# Side-chain swaps in a minibinder for 3-dehydroquinate dehydratase

The starting design was an 84-residue helical minibinder that rested its first two helices against 3-dehydroquinate dehydratase from Rhodobacterales. All structures and changes in binding described here are a computational model's predictions, not experimental observations.

Target sequence: MFAFFTAPGRGAGDALLAEVADMLTARGVRVRGVVQCNFEYDPARRCHMDLRILGSDHLVRISQERGIHAKGCRLDTQGLAEAVFHVDSGLAAGETDLVIVNKFGKQECDGEGFRDVIARALLEDIPVLTSCGPGHRAGLLEFSGGLATELPADAAQIVDWCVEQAALARQP

Starting binder sequence: MLRKVVRFAARNSDAREGLRHVAKMLRRQGNIPSRDVEKAIEKYDEEGFEKFLEYLRKNLRGLSEEEIEEVLRLMDELVREVEQ

Co-folded model of the target and the binder:
Amino acid sequence: MFAFFTAPGRGAGDALLAEVADMLTARGVRVRGVVQCNFEYDPARRCHMDLRILGSDHLVRISQERGIHAKGCRLDTQGLAEAVFHVDSGLAAGETDLVIVNKFGKQECDGEGFRDVIARALLEDIPVLTSCGPGHRAGLLEFSGGLATELPADAAQIVDWCVEQAALARQP
Amino acid sequence: MLRKVVRFAARNSDAREGLRHVAKMLRRQGNIPSRDVEKAIEKYDEEGFEKFLEYLRKNLRGLSEEEIEEVLRLMDELVREVEQ
């Protein structure tokens, strides 16, 4: 099944998903996908977005390197495509109980990013957990066709859902 | 819920993949054994959609006749939507 949550504040969703991924892994759940790595905040380093490929030690930079006067964060679409490829390849290898995608955002609403990976996981009866900001909620609901469940932004409740869904998915 | 799953599959897969997904959902609900899901897909691959449906009709369990007809109708709808 497909679930999402909305966490208030920048980076709160990333932190919550990283915590959930660690808790699930500690319980023996075979988690694949990505979480965003948030290094300690540094105002001088305006745009470093890295994805950790779950199930490995691999990090993929998905932000563009920009000059000292650049404003805002720009997505490196080639980096994102690389991360998508790694997750998709991991799913093809099998032995996946649950997929985490760091967020269902603009790329996914536009039909890109992790959208196809999410669909593939769901079609193979692998539960998917993601975060979603308010501005992308309508796109997520449209994509899911009413199959998405909203969860509270609470680690224990999210982990309980994930464990239950992973157990159901493993039944022959 | 079955109708929503069928629509999602139709939008995100080819006919074979979608039919397999719906059949696996029926397995999870206890309406068909795992072995028969695989056999149904084998029938689809070798003999086509009509033989897949015939196999499911014979092997679906725990459903009324009306419920079986609805399942088969939704699978037919899935294939039609994918192939349009």

From the binder's first helix, Phe8 reached into a largely nonpolar patch formed by the target's Ala119, Leu122, Leu123, Phe143, Ser144 and Leu147. The binder's Lys4 lay along the target's Gly146 and Leu147, and its Asn12 met Ala119. On the second helix, His21 leaned on the target's Leu123 and hydrogen-bonded to its backbone, while Lys24 formed a salt bridge with the target's Asp125. Near the end of the target chain, the binder's Arg27 touched Pro172 and its Arg28 hydrogen-bonded to the backbone of Leu168.

Each mutant was made from the best design so far and compared with it. Swaps, always in the binder, were carried forward only where stated.

1. Arg28Phe/Ser34Pro was predicted to be very harmful, and the model could no longer place the binder with confidence. Phenylalanine cannot supply the hydrogen bond that Arg28 made to the backbone of the target's Leu168. Ser34 had only grazed the target's Pro172, but a proline there might disturb the binder's third helix. Either swap could have been responsible.

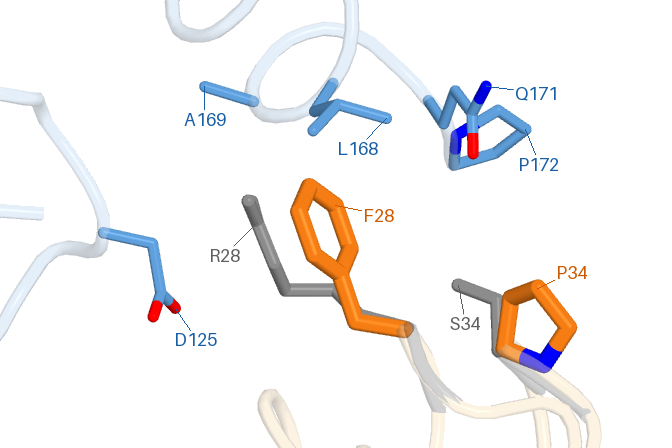
Arg28Phe/Ser34Pro laid onto the earlier pose near the target's Asp125, Leu168 and Pro172, with old side chains in gray, new ones in orange and target residues in blue. Only one of the repeated predictions is pictured each time, with dashes for its possible hydrogen bonds; the text counts only contacts that most of the models share.

2. For Phe8Leu/Arg11Met, the predicted effect was strongly negative, with no dependable binding position. Leucine is still hydrophobic, but it may be too small to span the target's patch from Ala119 to Leu147 as the ring did. The mutant also lost the charge of Arg11, which had brushed the target's Glu142, Phe143 and Gly145, so the cause was uncertain.

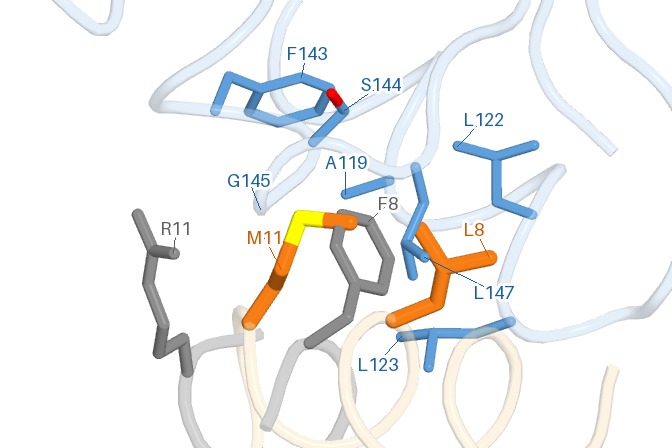
Phe8Leu/Arg11Met beside the target's Leu122, Leu123, Phe143, Gly145 and Leu147.

3. Met1Val/Asn12His was predicted to be harmless, though no improvement. His12 kept the contact with the target's Ala119 and also reached Phe143, hydrogen-bonding to its backbone. Val1 just skimmed the target's own Met1. The binder's Arg7 and Ser13 picked up contacts with the target's Gly145 and Leu123, respectively. Extra contacts evidently did not guarantee a better design.

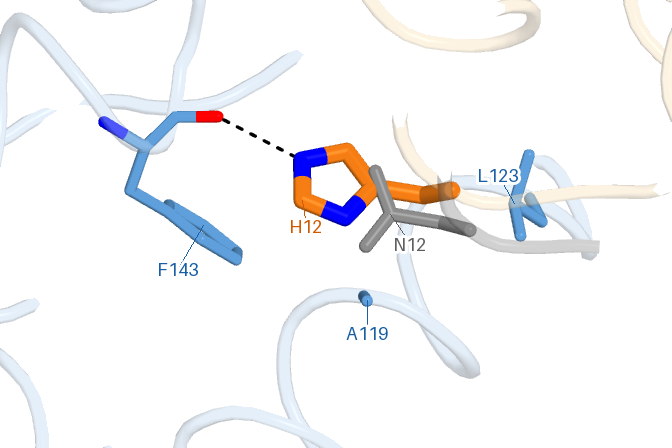
Asn12His with the target's Ala119, Leu123 and Phe143.

4. Asp14Gly had a negative predicted effect and left the binder's placement uncertain. Asp14 sat in the loop between the first two helices and had no lasting contact with the target, so the contacts did not explain the result.

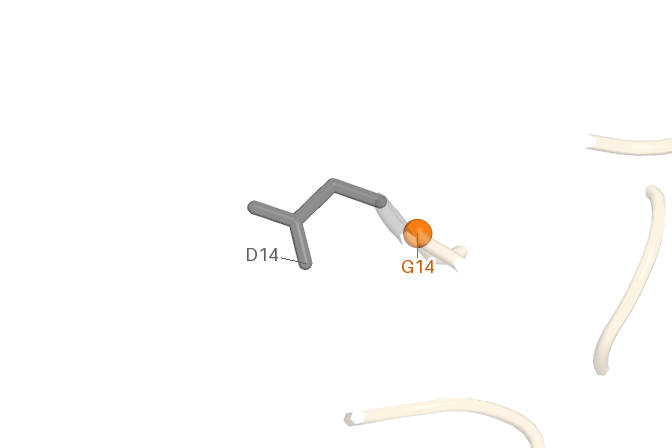
Asp14Gly, with no target residue close enough to be drawn.

5. Phe8Gln was predicted to be severely harmful, and no reliable pose emerged. This time the ring was the only thing changed. A flexible, polar amide is probably a poor partner for the target's Leu122, Leu123, Phe143 and Leu147. Together with the earlier leucine mutant, this suggested that the patch needs a broad nonpolar surface.

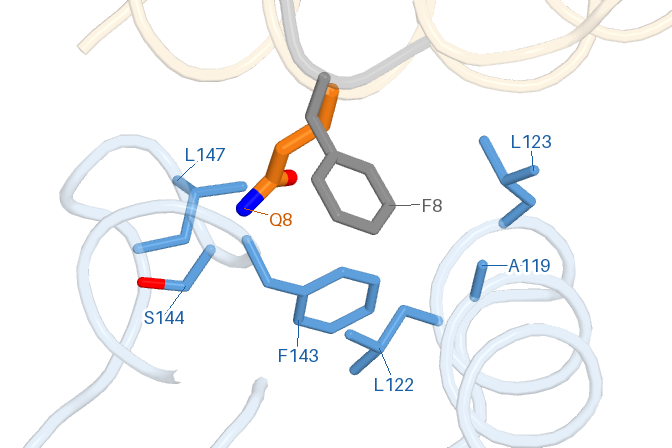
Phe8Gln laid onto the earlier pose among the target's Ala119, Leu122, Leu123, Phe143 and Leu147.

6. With Lys24Asn, the predicted effect was neutral. The salt bridge to the target's Asp125 gave way to a hydrogen bond with the same residue. Meanwhile, the binder's Ser13 settled against the target's Leu123, and Arg27 bonded to the backbone of the target's Gln171. Position 24 apparently did not need a positive charge.

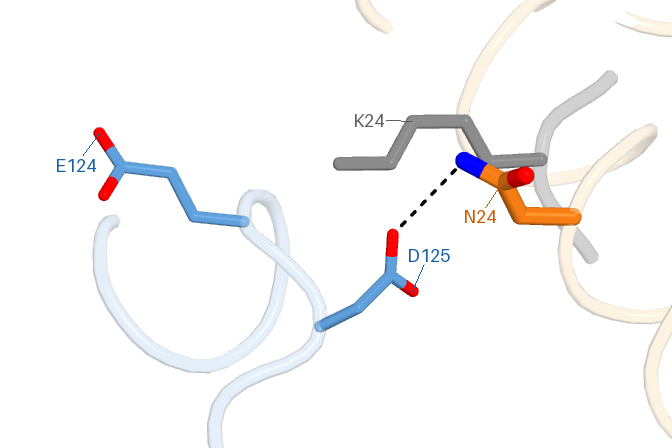
Lys24Asn next to the target's Glu124 and Asp125.

7. Lys24Tyr/Arg28Tyr had a strongly negative predicted effect, and the model could not settle on a complex. Bulky rings replaced both the salt bridge partner of the target's Asp125 and the hydrogen bond donor to its Leu168. Crowding or the combined loss of positive charge near that aspartate may have been the cause.

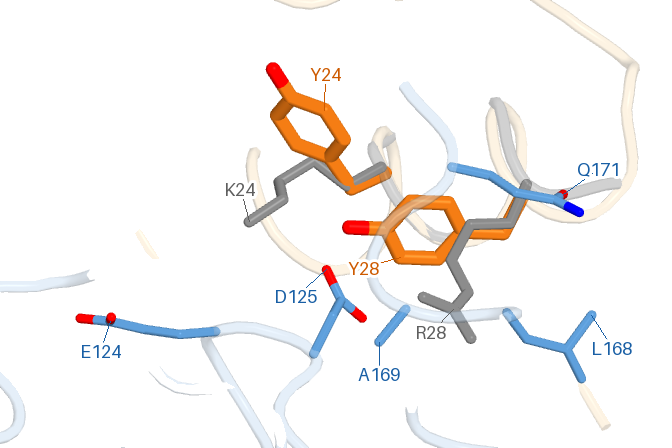
Lys24Tyr/Arg28Tyr laid onto the earlier pose near the target's Asp125, Leu168 and Ala169.

8. Lys4Ile/Arg28Ile was predicted to be highly harmful, leaving no trustworthy pose. Isoleucine is short and branched, so it may not follow the target's Gly146 and Leu147 as the long lysine did. Nor can its side chain replace the hydrogen bond from Arg28 to the target's Leu168. The two losses could not be separated.

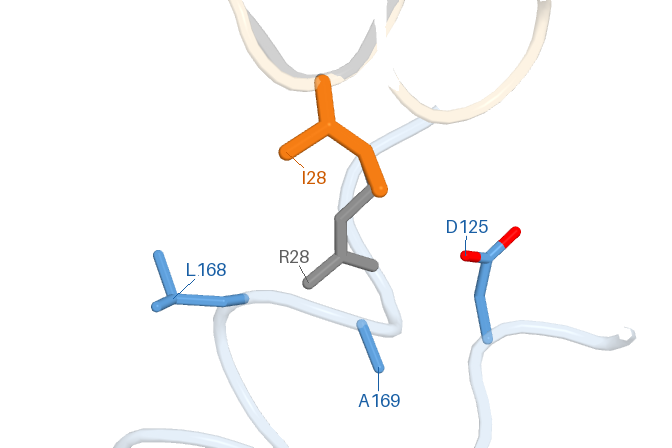
Arg28Ile laid onto the earlier pose beside the target's Asp125, Leu168 and Ala169.

9. The predicted effect of Lys24Ala/Arg28Met was large and negative, again without a well-defined complex. Methionine keeps much of arginine's length but none of its charge, and alanine offers the target's Asp125 no polar group. Making both positions nonpolar probably left this part of the target short of hydrogen bond partners.

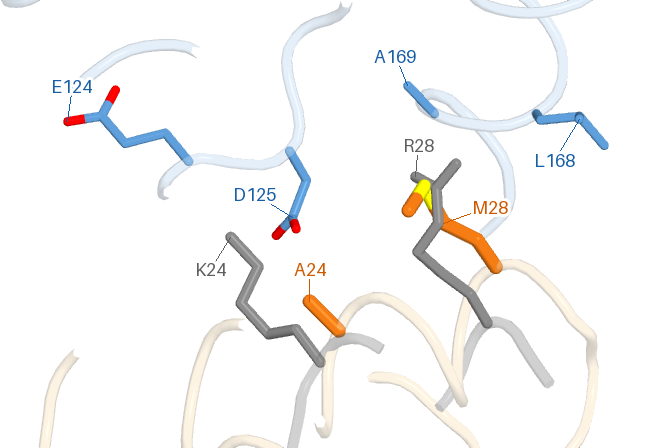
Lys24Ala/Arg28Met near the target's Glu124, Asp125, Leu168 and Ala169.

10. Lys24Asn/Ser34Lys was predicted to be helpful and became the best design so far. Asn24 rested against the target's Asp125, and the long Lys34 lay on the target's Pro172, which serine had hardly reached. Since Lys24Asn alone had been neutral, the gain probably came from adding Lys34. The interface also shifted. The binder's Val5 met the target's Leu147, and its Ser13 and Glu17 met Leu123. His21 lost its hydrogen bond to the target's Leu123, and Arg27 moved off Pro172.

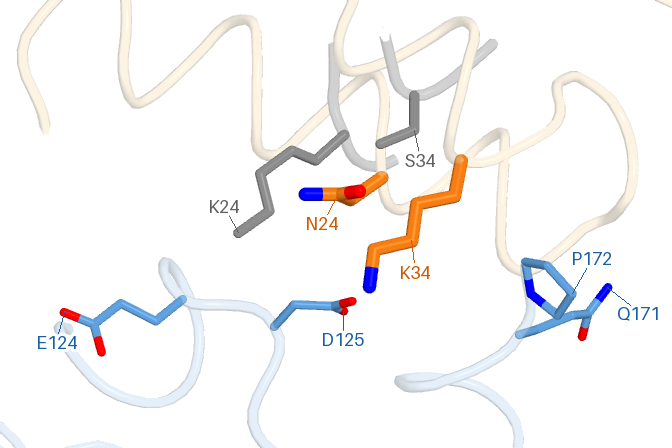
Lys24Asn/Ser34Lys with the target's Asp125, Gln171 and Pro172.

11. Arg27Leu was predicted to be very harmful, and the binder lost its defined position. In the best design so far, Arg27 formed a salt bridge with the target's Asp125 and hydrogen-bonded to the backbones of Leu168, Ala169 and Gln171. Carbonyls exposed where a helix ends suit arginine's charged, hydrogen-donating tip. Leucine can make none of these bonds, which likely explained the loss.

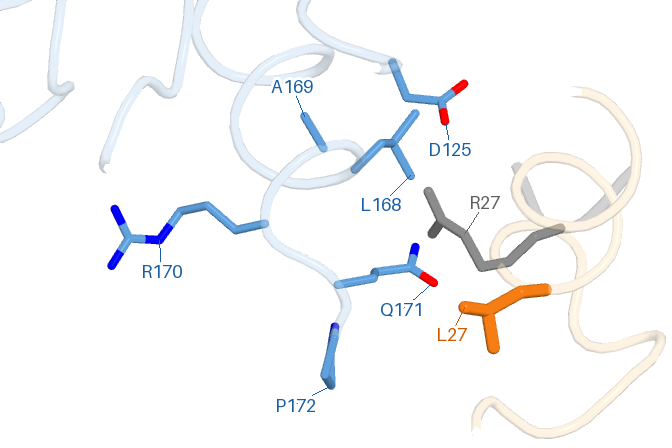
Arg27Leu among the target's Asp125, Leu168, Ala169 and Gln171.

12. Pro33Thr/Ile41Val had a positive predicted effect, and both swaps were carried forward. Like the proline before it, Thr33 only brushed the target's Pro172 from its loop, while position 41 in the third helix made no persistent target contact before or after. The binder's Arg28 gained packing against the target's Leu168, but Asn24 and Met25 drew away from the target's Asp125 and Met1. These contacts did not clearly explain the gain, and neither swap could be credited alone.

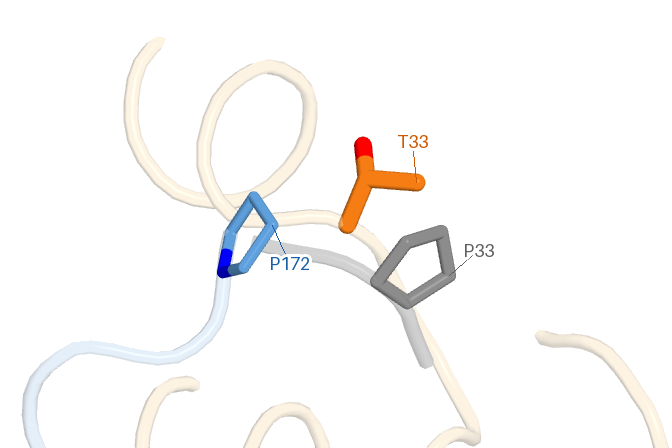
Pro33Thr near the target's Pro172.

13. For Arg11Leu/Lys34Tyr, the predicted effect was strongly negative. Leu11 stayed in faint contact around the target's Glu142 and Phe143, while Tyr34 only grazed the proline that Lys34 had rested on. The binder's His21, Arg27 and Arg28 lost hydrogen bonds to the target's Leu122, Ala169 and Gln165, respectively. New contacts with the target's Phe143, Gly145 and Pro172 apparently did not compensate. The swaps may have unsettled the second helix's fit, though their shares were unclear.

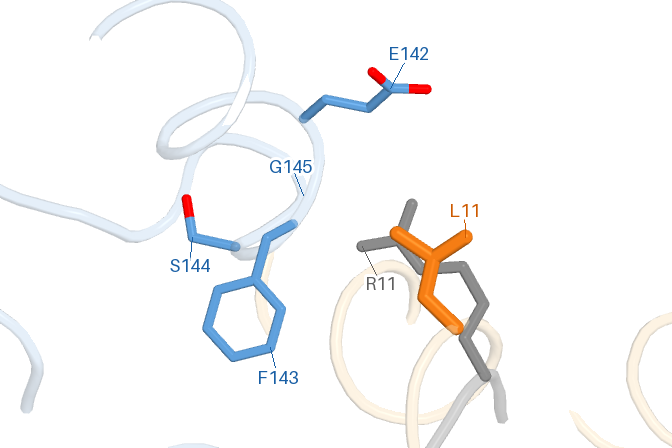
Arg11Leu beside the target's Glu142, Phe143, Ser144 and Gly145.

14. His21Met was predicted to be very helpful and became the best design so far. Histidine had touched the target's Leu123 and hydrogen-bonded to the backbone of Leu122. Methionine gave up that bond and nestled against both leucines, suggesting that a flexible nonpolar chain suits this spot better than a polar ring. The binder's Asn24 and Met25 returned to the target's Asp125 and Met1, and Arg7 reached the target's Gly145, while Glu17 left Leu123.

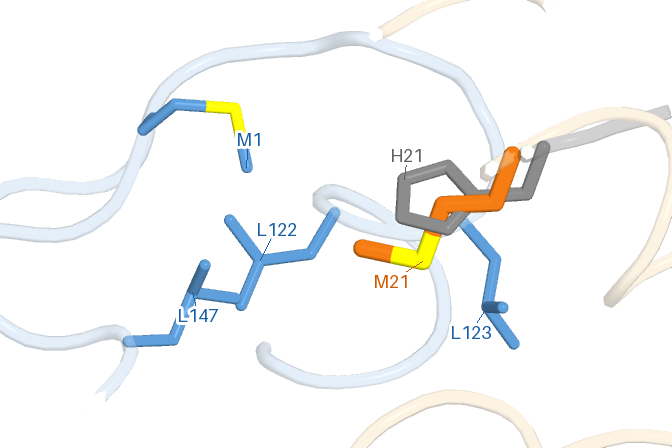
His21Met with the target's Met1, Leu122, Leu123 and Leu147.

15. Asn24His/Arg28Tyr was predicted to be harmful. His24 sat against the target's Asp125 much as asparagine had. Tyr28 preserved the arginine's packing on the target's Met1, Leu168 and Ala169, but traded the salt bridge with Asp125 for a hydrogen bond and lost the bond to Gln165. The binder's Arg20 also gained a hydrogen bond to the backbone of the target's Leu123. Weaker polar contacts at position 28 were a plausible cause, although His24 may have contributed.

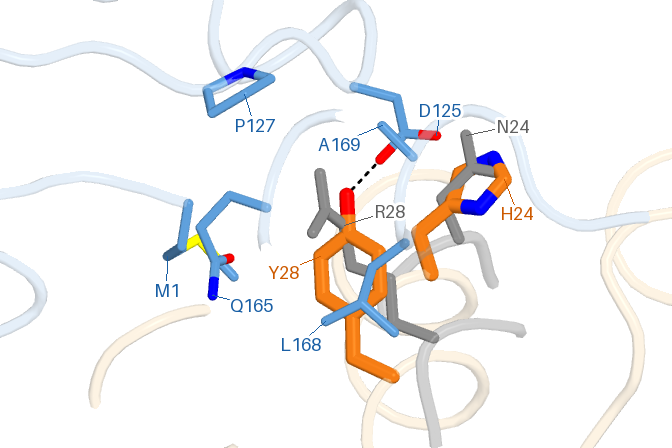
Asn24His/Arg28Tyr near the target's Met1, Asp125, Gln165, Leu168 and Ala169.

16. Leu72Met was predicted to be harmless and brought no gain. Neither side chain engaged the target from this position in the fifth helix, so exchanging one hydrophobic residue for another presumably mattered little.

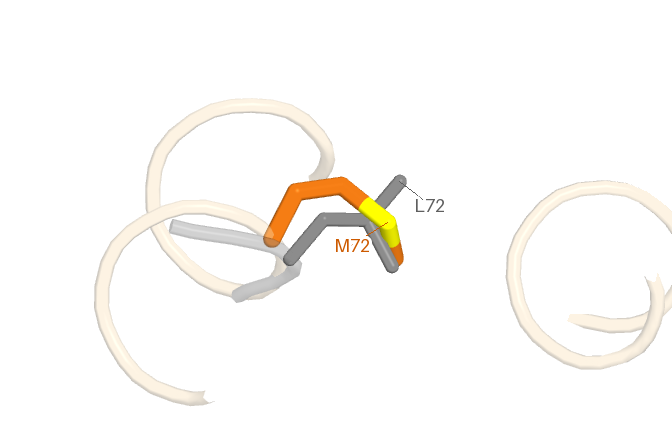
Leu72Met, with no target residue near enough to be shown.

17. The predicted effect of Asp14Gly/Glu47Gly was neutral. Neither position held a contact with the target before or after, although the binder's Lys4 slipped off the target's Leu147 and Phe8 off its Leu123. Asp14Gly alone had been predicted to harm the starting design, so its cost seemed to depend on the rest of the sequence.

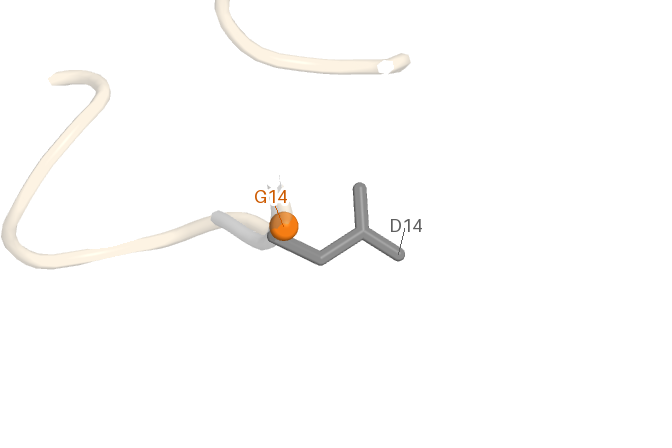
Asp14Gly, with no target residue within drawing range.

The best design overall was mutant 14, which carried His21Met/Lys24Asn/Pro33Thr/Ser34Lys/Ile41Val. It was predicted to be far better than the start, with a confidently modelled interface.

Final binder sequence: MLRKVVRFAARNSDAREGLRMVANMLRRQGNITKRDVEKAVEKYDEEGFEKFLEYLRKNLRGLSEEEIEEVLRLMDELVREVEQ

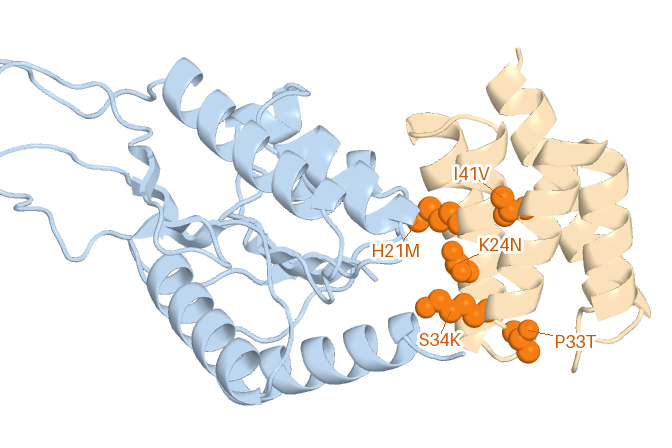
The final complex, with the target in pale blue, the binder in pale orange and the side chains that differ from the start as orange spheres.

For this target, the predictions favor a binder that covers the nonpolar patch around Leu122, Leu123, Phe143 and Leu147. That means a large aromatic side chain at binder position 8 and a flexible hydrophobic one, such as methionine, at position 21. Beside the patch, they favor arginines at binder positions 27 and 28, both paired with the target's Asp125. Arg27 also bonded to the backbone of the target's Leu168, Ala169 and Gln171, while Arg28 reached Gln165 and lay across Met1, Leu168 and Ala169. The evidence was firmer for Arg27, since Arg28 was never swapped alone.

At the edges, the predictions favor a lysine at binder position 34 to cover the target's Pro172, and they accept a neutral asparagine at position 24. The binder's Lys4 and Arg11 seem worth keeping, the latter bonding to the backbone of the target's Glu142 in the final design, though both were replaced only alongside other swaps. The predictions weigh against a smaller or polar residue at position 8, and against trading the arginines facing Asp125 for aliphatic or aromatic side chains.